# Substitutions in a minibinder against a Paracoccaceae response regulatory domain

The target was a response regulatory domain-containing protein from Paracoccaceae.

Target sequence: MCAENSAAATKSPSVRAGDRILAIDCLPTLATSIEAIGFGPLVHARHDHLDARLLAKVMPDLIVAPLLAPGFDAIELSETLHRLGFRGRFVVFAPSLPNARTVTAELRAHCPALAIDLIQIDAS

Starting minibinder: SEEFFDSLFRQMGEEMAPLAPHFYRLARIFEEGRLKTTREEFERFYRRVMREDGIEVSEEEVDFGHGLFLRLVRLYRINFGRMNQ

This is the structural model for those sequences.
């Protein structure tokens, strides 16, 4: 009985009422799905515009991003967030993965200073 | 699997979806040990795979594709362990 990695009840503590959520490179379909499970409203930005000025302007409690996007992946993004001094929660969204636990562990090991979660979300 | 590649590429954008079969084929060649991750070897296989479907790619498109391929290899290694035997 291997529990599926549901975004619903067991991952609710990843988002709180009033959280300021910065979404990096989240396309409209992904953004809609993210908001549907309670992660919203979103402030949108592209990863190549992510810098200290953007973080100071938005003051995010939570950053959300896809595991893989054109031009970057979540490991690269976590490195950028770490360099910029972001200390909040980083939630990575991915389609169904063969080994989501291993991917989550690798993300956390790569940047242990961030509070990282991975949520598998229905992409179709 | 091919379905996984289709899903992953669609999530990156509808304009990315047509590339899924090409990158799935490249991933298969990589798994067989016939493709290294260097830019030069990637370019050779990428141009061939794309040309078989009548598509010519620019140097900028090769650079973009190479970066994407490297990210896919990393994700594959994480999900399935080591990709080279």
């Amino acid at each position: 009985m291997c529990a599926e990695n549901s975004a619903a009840a067991t991952k609710s503590p990843s988002v709180r009422a009033g959280d300021r959520i910065l979404a990096i490179d989240c396309l409209p379909t992904l953004a809609t799905s993210i908001e549907a499970i309670g992660f919203g409203p979103l402030v949108h930005a592209r990863h190549d515009h992510l810098d200290a000025r953007l973080l100071a302007k938005v003051m995010p409690d939570l950053i959300v991003a896809p595991l893989l996007a054109p031009g970057f992946d979540a490991i690269e993004l976590s490195e950028t967030l770490h360099r910029l001094g972001f200390r909040g929660r980083f939630v990575v969204f991915a389609p169904s993965l063969p080994n989501a636990r291993t991917v989550t562990a690798e993300l956390r090991a790569h940047c242990p200073a961030l509070a990282i979660d991975l949520i598998q979300i229905d992409a179709s | 699997s091919e379905e996984f590649f289709d899903s992953l590429f669609r999530q990156m954008g509808e304009e990315m979806a047509p590339l899924a079969p090409h990158f799935y084929r490249l991933a298969r060649i990589f798994e067989e040990g016939r493709l290294k991750t260097t830019r030069e070897e990637f370019e050779r296989f990428y141009r061939r795979v794309m040309r078989e479907d009548g598509i010519e790619v620019s140097e900028e498109e090769v650079d973009f594709g190479h970066g994407l391929f490297l990210r896919l290899v990393r994700l594959y290694r994480i999900n399935f362990g080591r990709m080279n035997q």

Every structure and binding effect described here was computed, not measured.

## Helices 1 and 4 at the target's 67–76 and 94–98 stretches

The first mutant was Q11M+F64L. Binder Q11, in helix 1, had only grazed target L27, L30, A94, P95, I121 and A123, while F64, in helix 4, lay against target P70. Predicted binding was much stronger, and this mutant became the parent. M11 settled onto target L30, A94 and P95, and L64 made no lasting contact. Binder F4 also gained target P98, S7 gained P95, and R71 formed a hydrogen bond to the P70 backbone. Methionine probably suited this nonpolar patch better than a polar amide, although the two substitutions were never separated.

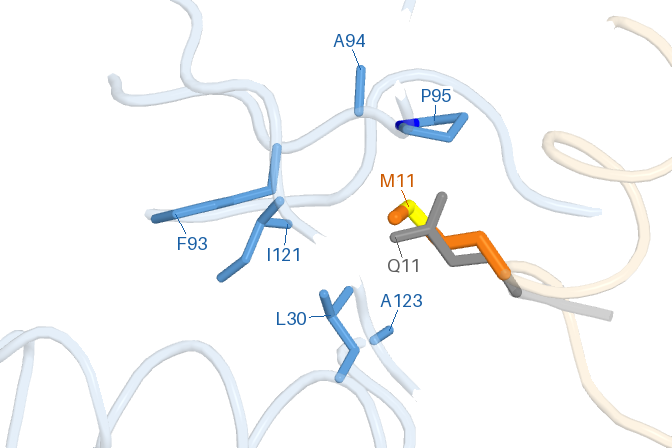
Q11M beside target L30, A94 and P95, with the old side chain in gray, the new one in orange and target residues in blue. Throughout, dashed lines are the polar contacts of just the one model drawn; the text goes by what most predictions agree on, which may be fewer bonds.

Next came L8F+L72T. Both binder leucines had rested on target L68, and L8 also touched P95. The result was a large predicted loss, so the parent was kept. No reliable bound pose emerged. A bulky phenyl ring at 8 may have crowded the site, or the small, polar threonine may have covered target L68 poorly.

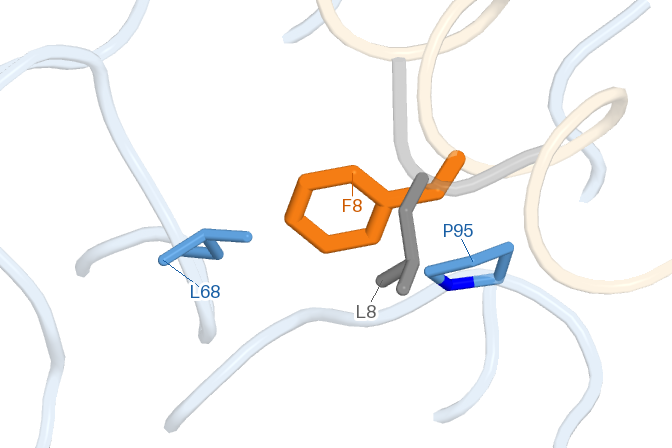
L8F with target L68 and P95.

L72Q+I78V changed binder L72, which touched target L68, and I78, which spanned target T102, V103 and E106. By the score, it was far inferior to the parent. Q72 still reached target L68, but V78 kept only T102. Valine was probably too short to bridge this target helix, and glutamine may have been too polar a neighbor for leucine.

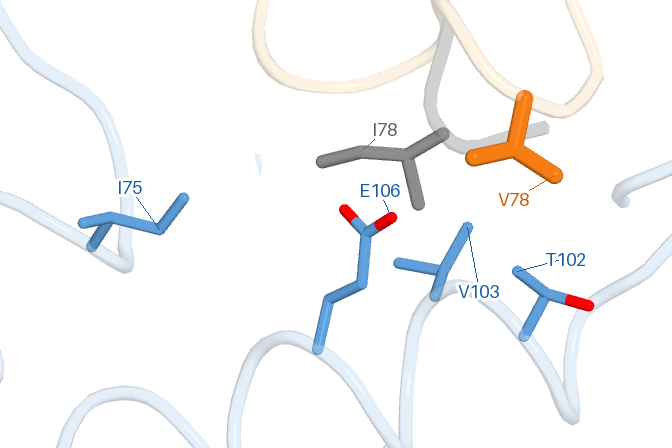
I78V near target T102, V103 and E106.

In F4L+R71G, the original F4 had lain on target L97 and P98. Binder R71 had contacted target L68, G71, F72 and D73, hydrogen-bonded to the backbone of P70 and G71, and formed a salt bridge with E76. Predicted binding fell sharply. The pose shifted, L4 retained only P98, and G71 of the binder merely brushed target L68 and D73. Losing arginine's combination of packing, hydrogen bonding and charge was the likeliest cause, and glycine also tends to destabilize helices.

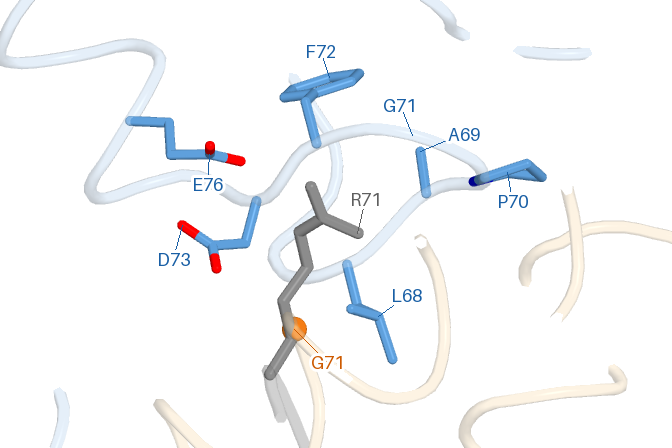
R71G against the target stretch from L68 to D73, with E76.

F4Y+G13A paired another change at F4, the partner of target L97 and P98, with one at loop residue G13, which lay loosely by target L27. The mutant was predicted to bind much more weakly. Both new residues kept the old contacts, and only the hydrogen bond from binder R71 to target P70 disappeared, so the contacts offered little explanation. Alanine might have strained a turn that relied on glycine's flexibility.

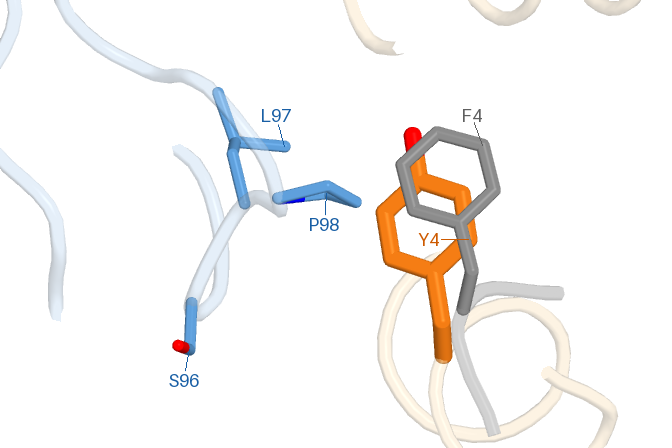
F4Y alongside target S96, L97 and P98.

F4A+L75D removed the ring from target L97 and P98 and replaced binder L75, which sat on target L67. A large predicted loss followed. A4 hardly reached target S96 and P98, and D75 put a negative charge close to target D73. Charge repulsion and lost nonpolar packing probably both contributed.

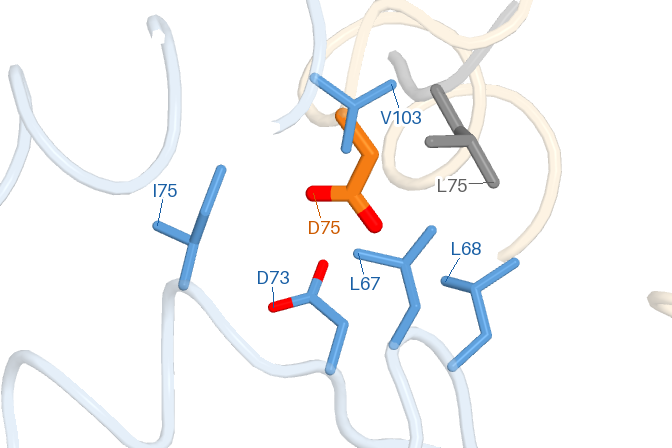
L75D among target L67, L68, D73, I75 and V103.

M12I+N79A altered binder M12, which covered target L68, A69 and P70, and N79, which hydrogen-bonded with target N99. It proved far inferior by the score. I12 kept the same partners, but binder M16 lost target P70 and F4 moved from P98 to P95. A79 retained a hydrogen bond through its own backbone, while the one to the N99 backbone vanished. The missing amide may have mattered, as may the stiffer, branched side chain at 12.

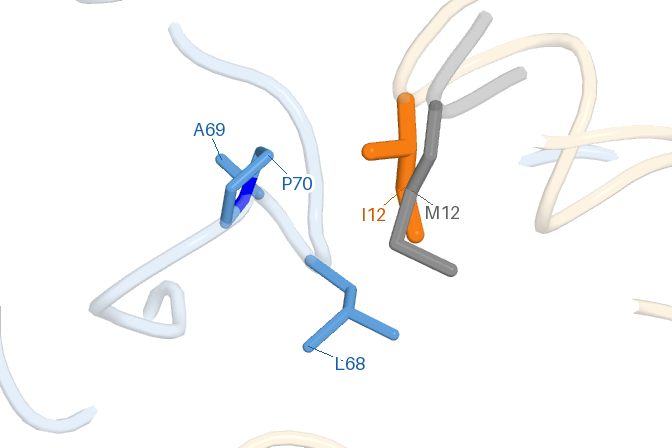
M12I over target L68, A69 and P70.

L68I+L72R replaced binder L68 and L72, both of which pressed on the target's own L68. Predicted binding was far weaker. The mutant had no dependable pose, leaving no new contacts to interpret. A charged arginine plausibly fitted badly in this leucine cluster, though isoleucine's different shape could also have disturbed it.

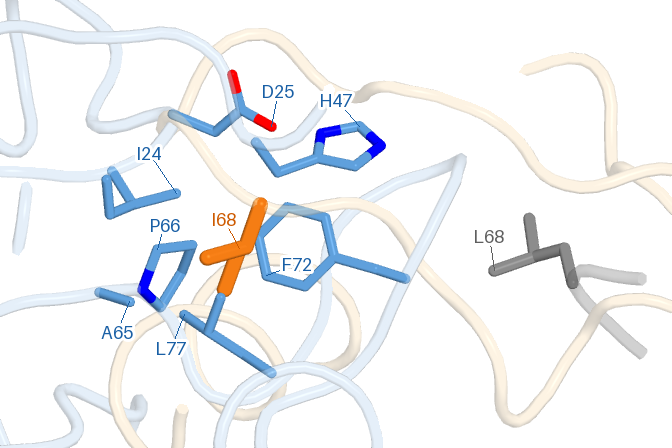
L68I, with the mutant overlaid on the earlier design's pose and target I24, D25, H47, A65, P66, F72 and L77 drawn.

## The far end of helix 4 and the central leucine cluster

R74N+I78F changed binder R74, which formed salt bridges with target D73 and E76 and leaned on I75, together with I78 on target T102, V103 and E106. The predicted loss was large. N74 only skimmed target I75, F78 touched just E106, and binder N79 lost its hydrogen bond to the N99 backbone. The acidic patch probably needed the positive charge, and the ring may have been too bulky to lie along the target helix.

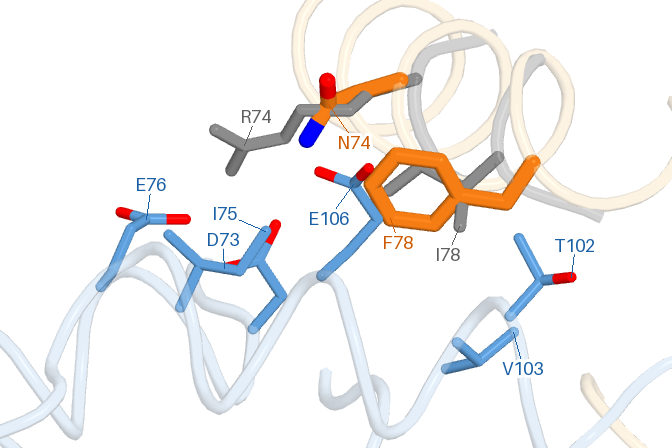
I78F and R74N facing target D73, I75, E76, T102, V103 and E106.

L68A+R71Q shortened binder L68, the partner of target L68, and neutralized R71, which gripped the target's 68–73 loop and E76. By the score, the mutant fell far below the parent. No trustworthy pose was found. Alanine offers little packing surface and glutamine cannot form a salt bridge, so either could have undermined the center of the interface.

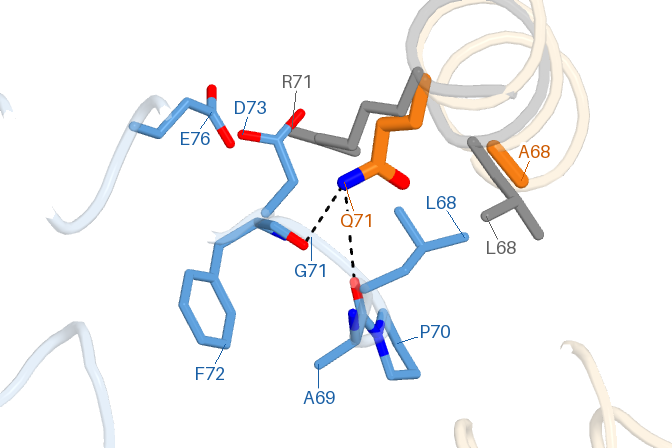
R71Q and L68A by target residues L68 to D73 and E76.

In M11I+L68Y, the outgoing M11 had touched target L30, A94 and P95, and binder L68 had touched target L68. Much weaker binding was predicted. I11 no longer reached L30. Y68 spread over target L68, A69 and P70, while binder M12 lost A69 and P70. The tyrosine seemed to displace a neighbor instead of adding coverage.

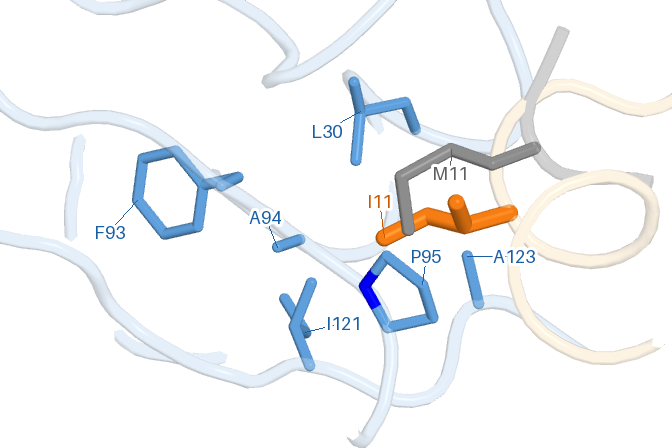
M11I near target L30, A94 and P95.

N79G+M83R removed the side chain that hydrogen-bonded with target N99 and changed loop residue M83, which had no stable partner. It was inferior by the score. G79 lay only loosely near target N99 and V103, and R83 found nothing to hold. The lost hydrogen bonds were the more likely explanation.

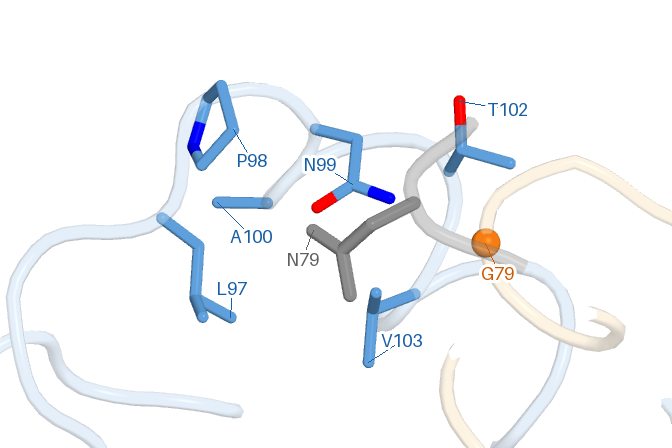
N79G beside target L97 to A100, T102 and V103.

M11F+N79F put rings in place of M11, on target L30, A94 and P95, and N79, bonded to target N99. This brought a predicted loss. F11 kept methionine's partners and added target P66, F93, I121 and A123. F79 met target L67, L97 and V103, but the N99 hydrogen bonds were gone, binder L75 lost L67, and I78 lost T102. Broader nonpolar contact apparently did not make up for these losses, so F11 alone could not be judged.

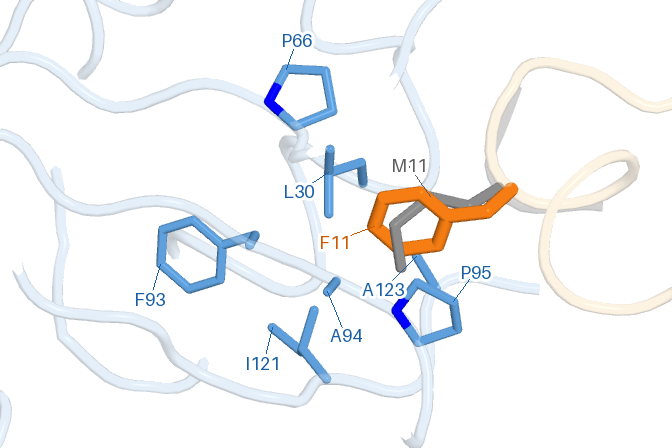
M11F surrounded by target L30, P66, F93, A94, P95, I121 and A123.

L8H+I78L changed binder L8, between target L68 and P95, and I78, on target T102, V103 and E106. Predicted binding was stronger, and this mutant became the new parent. H8 kept both of leucine's partners. L78 held T102 and E106, while binder L75 picked up V103 and N79 reached L97. Unlike valine or phenylalanine, leucine still spanned T102 and E106, and it may have let its neighbors seat better, but its effect could not be separated from that of H8. Binder R74 lost target I75 and R71 lost its hydrogen bond to P70, suggesting that neither contact was essential.

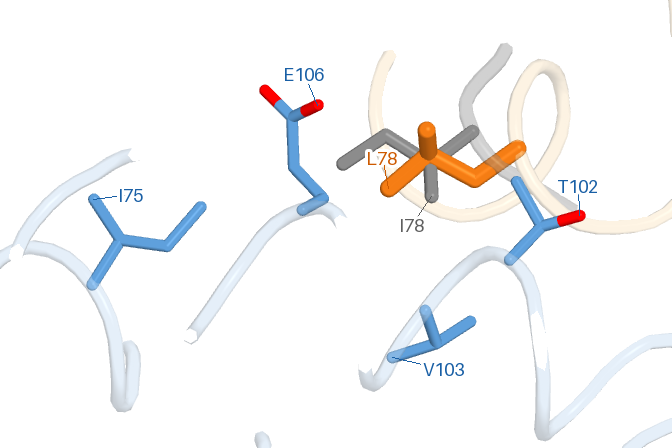
I78L next to target T102, V103 and E106.

## Around the rim of the interface

R10L+L68M changed R10, which barely reached target S124, and binder L68, which rested on target L68. Against the new parent, it gave a predicted loss. L10 made contact with S124, and M68 moved from target L68 to P70. An added contact at the target's terminus was probably a poor trade for central leucine packing.

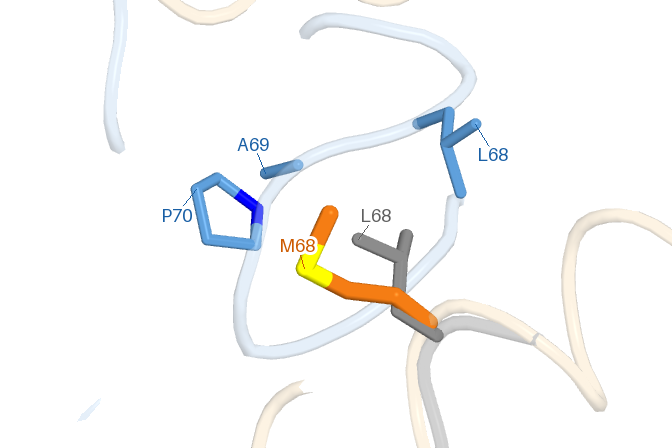
L68M with target L68, A69 and P70.

G65M+M83L involved two binder residues without steady target contacts, in helix 4 and the final loop. The mutant was far inferior by the score. Neither new side chain engaged the target, although F4 gained target L97 and R71 lost its hydrogen bond to the G71 backbone. Direct contacts did not account for so large a drop; methionine at 65 may have disturbed the binder's own helix packing.

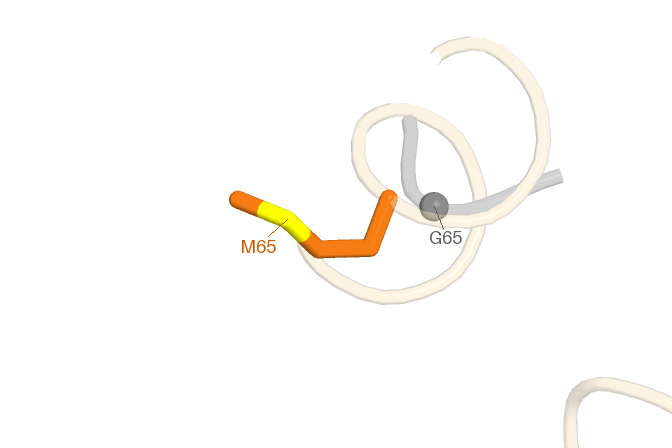
G65M, with no target residue near enough to draw.

E15Y+R82P likewise replaced residues with no lasting partners, in helix 2 and the final loop. Predicted binding weakened. Y15 only grazed target L27 and P70, and P82 had no steady contact. The contacts left this result unexplained.

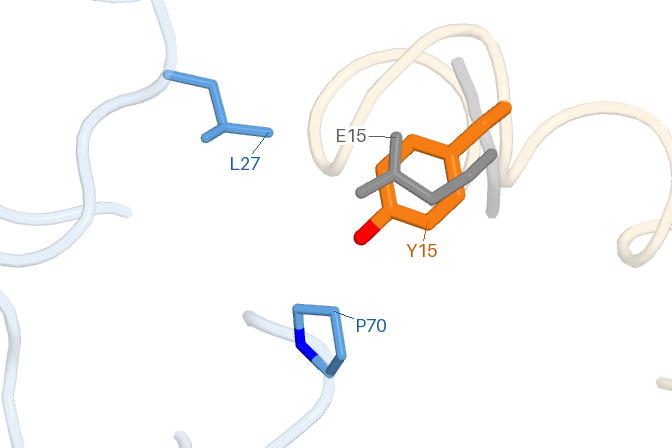
E15Y near target L27 and P70.

S7G+L35P changed binder S7, which touched target P95, and loop residue L35, which had no stable target contact. It ranked below the parent by the score. G7 scarcely met P95, and P35 made no lasting contact. Binder M16 also lost target P70, and L75 traded V103 for target L68. Glycine may have loosened helix 1, or proline may have reshaped the loop.

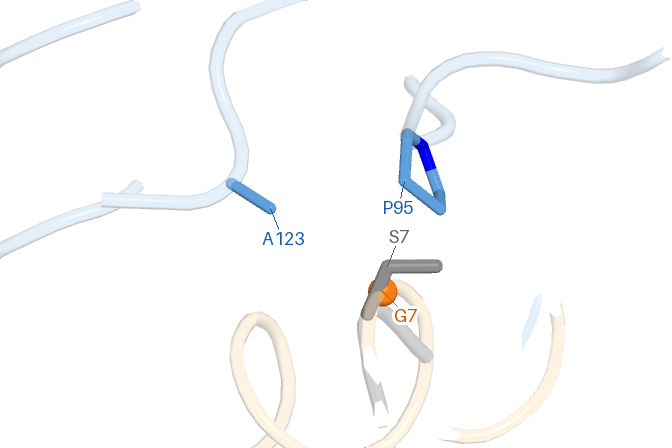
S7G by target P95 and A123.

## What the target wanted from a binder

The best design carried L8H+Q11M+F64L+I78L. It was far superior to the start by the score, and its interface was predicted with confidence.

Final minibinder: SEEFFDSHFRMMGEEMAPLAPHFYRLARIFEEGRLKTTREEFERFYRRVMREDGIEVSEEEVDLGHGLFLRLVRLYRLNFGRMNQ

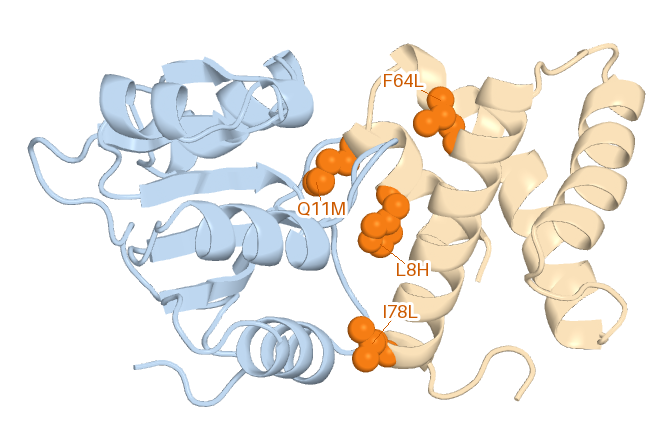
The final complex, with the target in pale blue, the binder in pale orange and side chains that differ from the start as orange spheres.

Because substitutions came in pairs, the preferences at individual positions remained inferences. The predictions favored a mostly nonpolar center, with binder L68, L72 and M12 around target L68 and binder M12 and M16 on P70. Along helix 1, they favored F4 on target P98, S7 and H8 on P95, and a long, flexible M11 reaching L30, A94 and P95.

On helix 4, they favored positive charge at binder 71 and 74, facing target D73 and E76, with R71 also bonding to the target backbone. Further along, medium-sized aliphatic side chains fared best: L75 on target L67 and V103, and L78 on T102 and E106. The amide of N79 bonded to the N99 backbone, and F80 rested on P98.

The predictions argued against an acid near target D73, against polar or differently shaped replacements for binder L68 and L72, and against giving up the arginines or N79, even for broader nonpolar contact. They also favored caution with binder residues that made little or no contact, including G13 and G65, since mutants there lost ground too.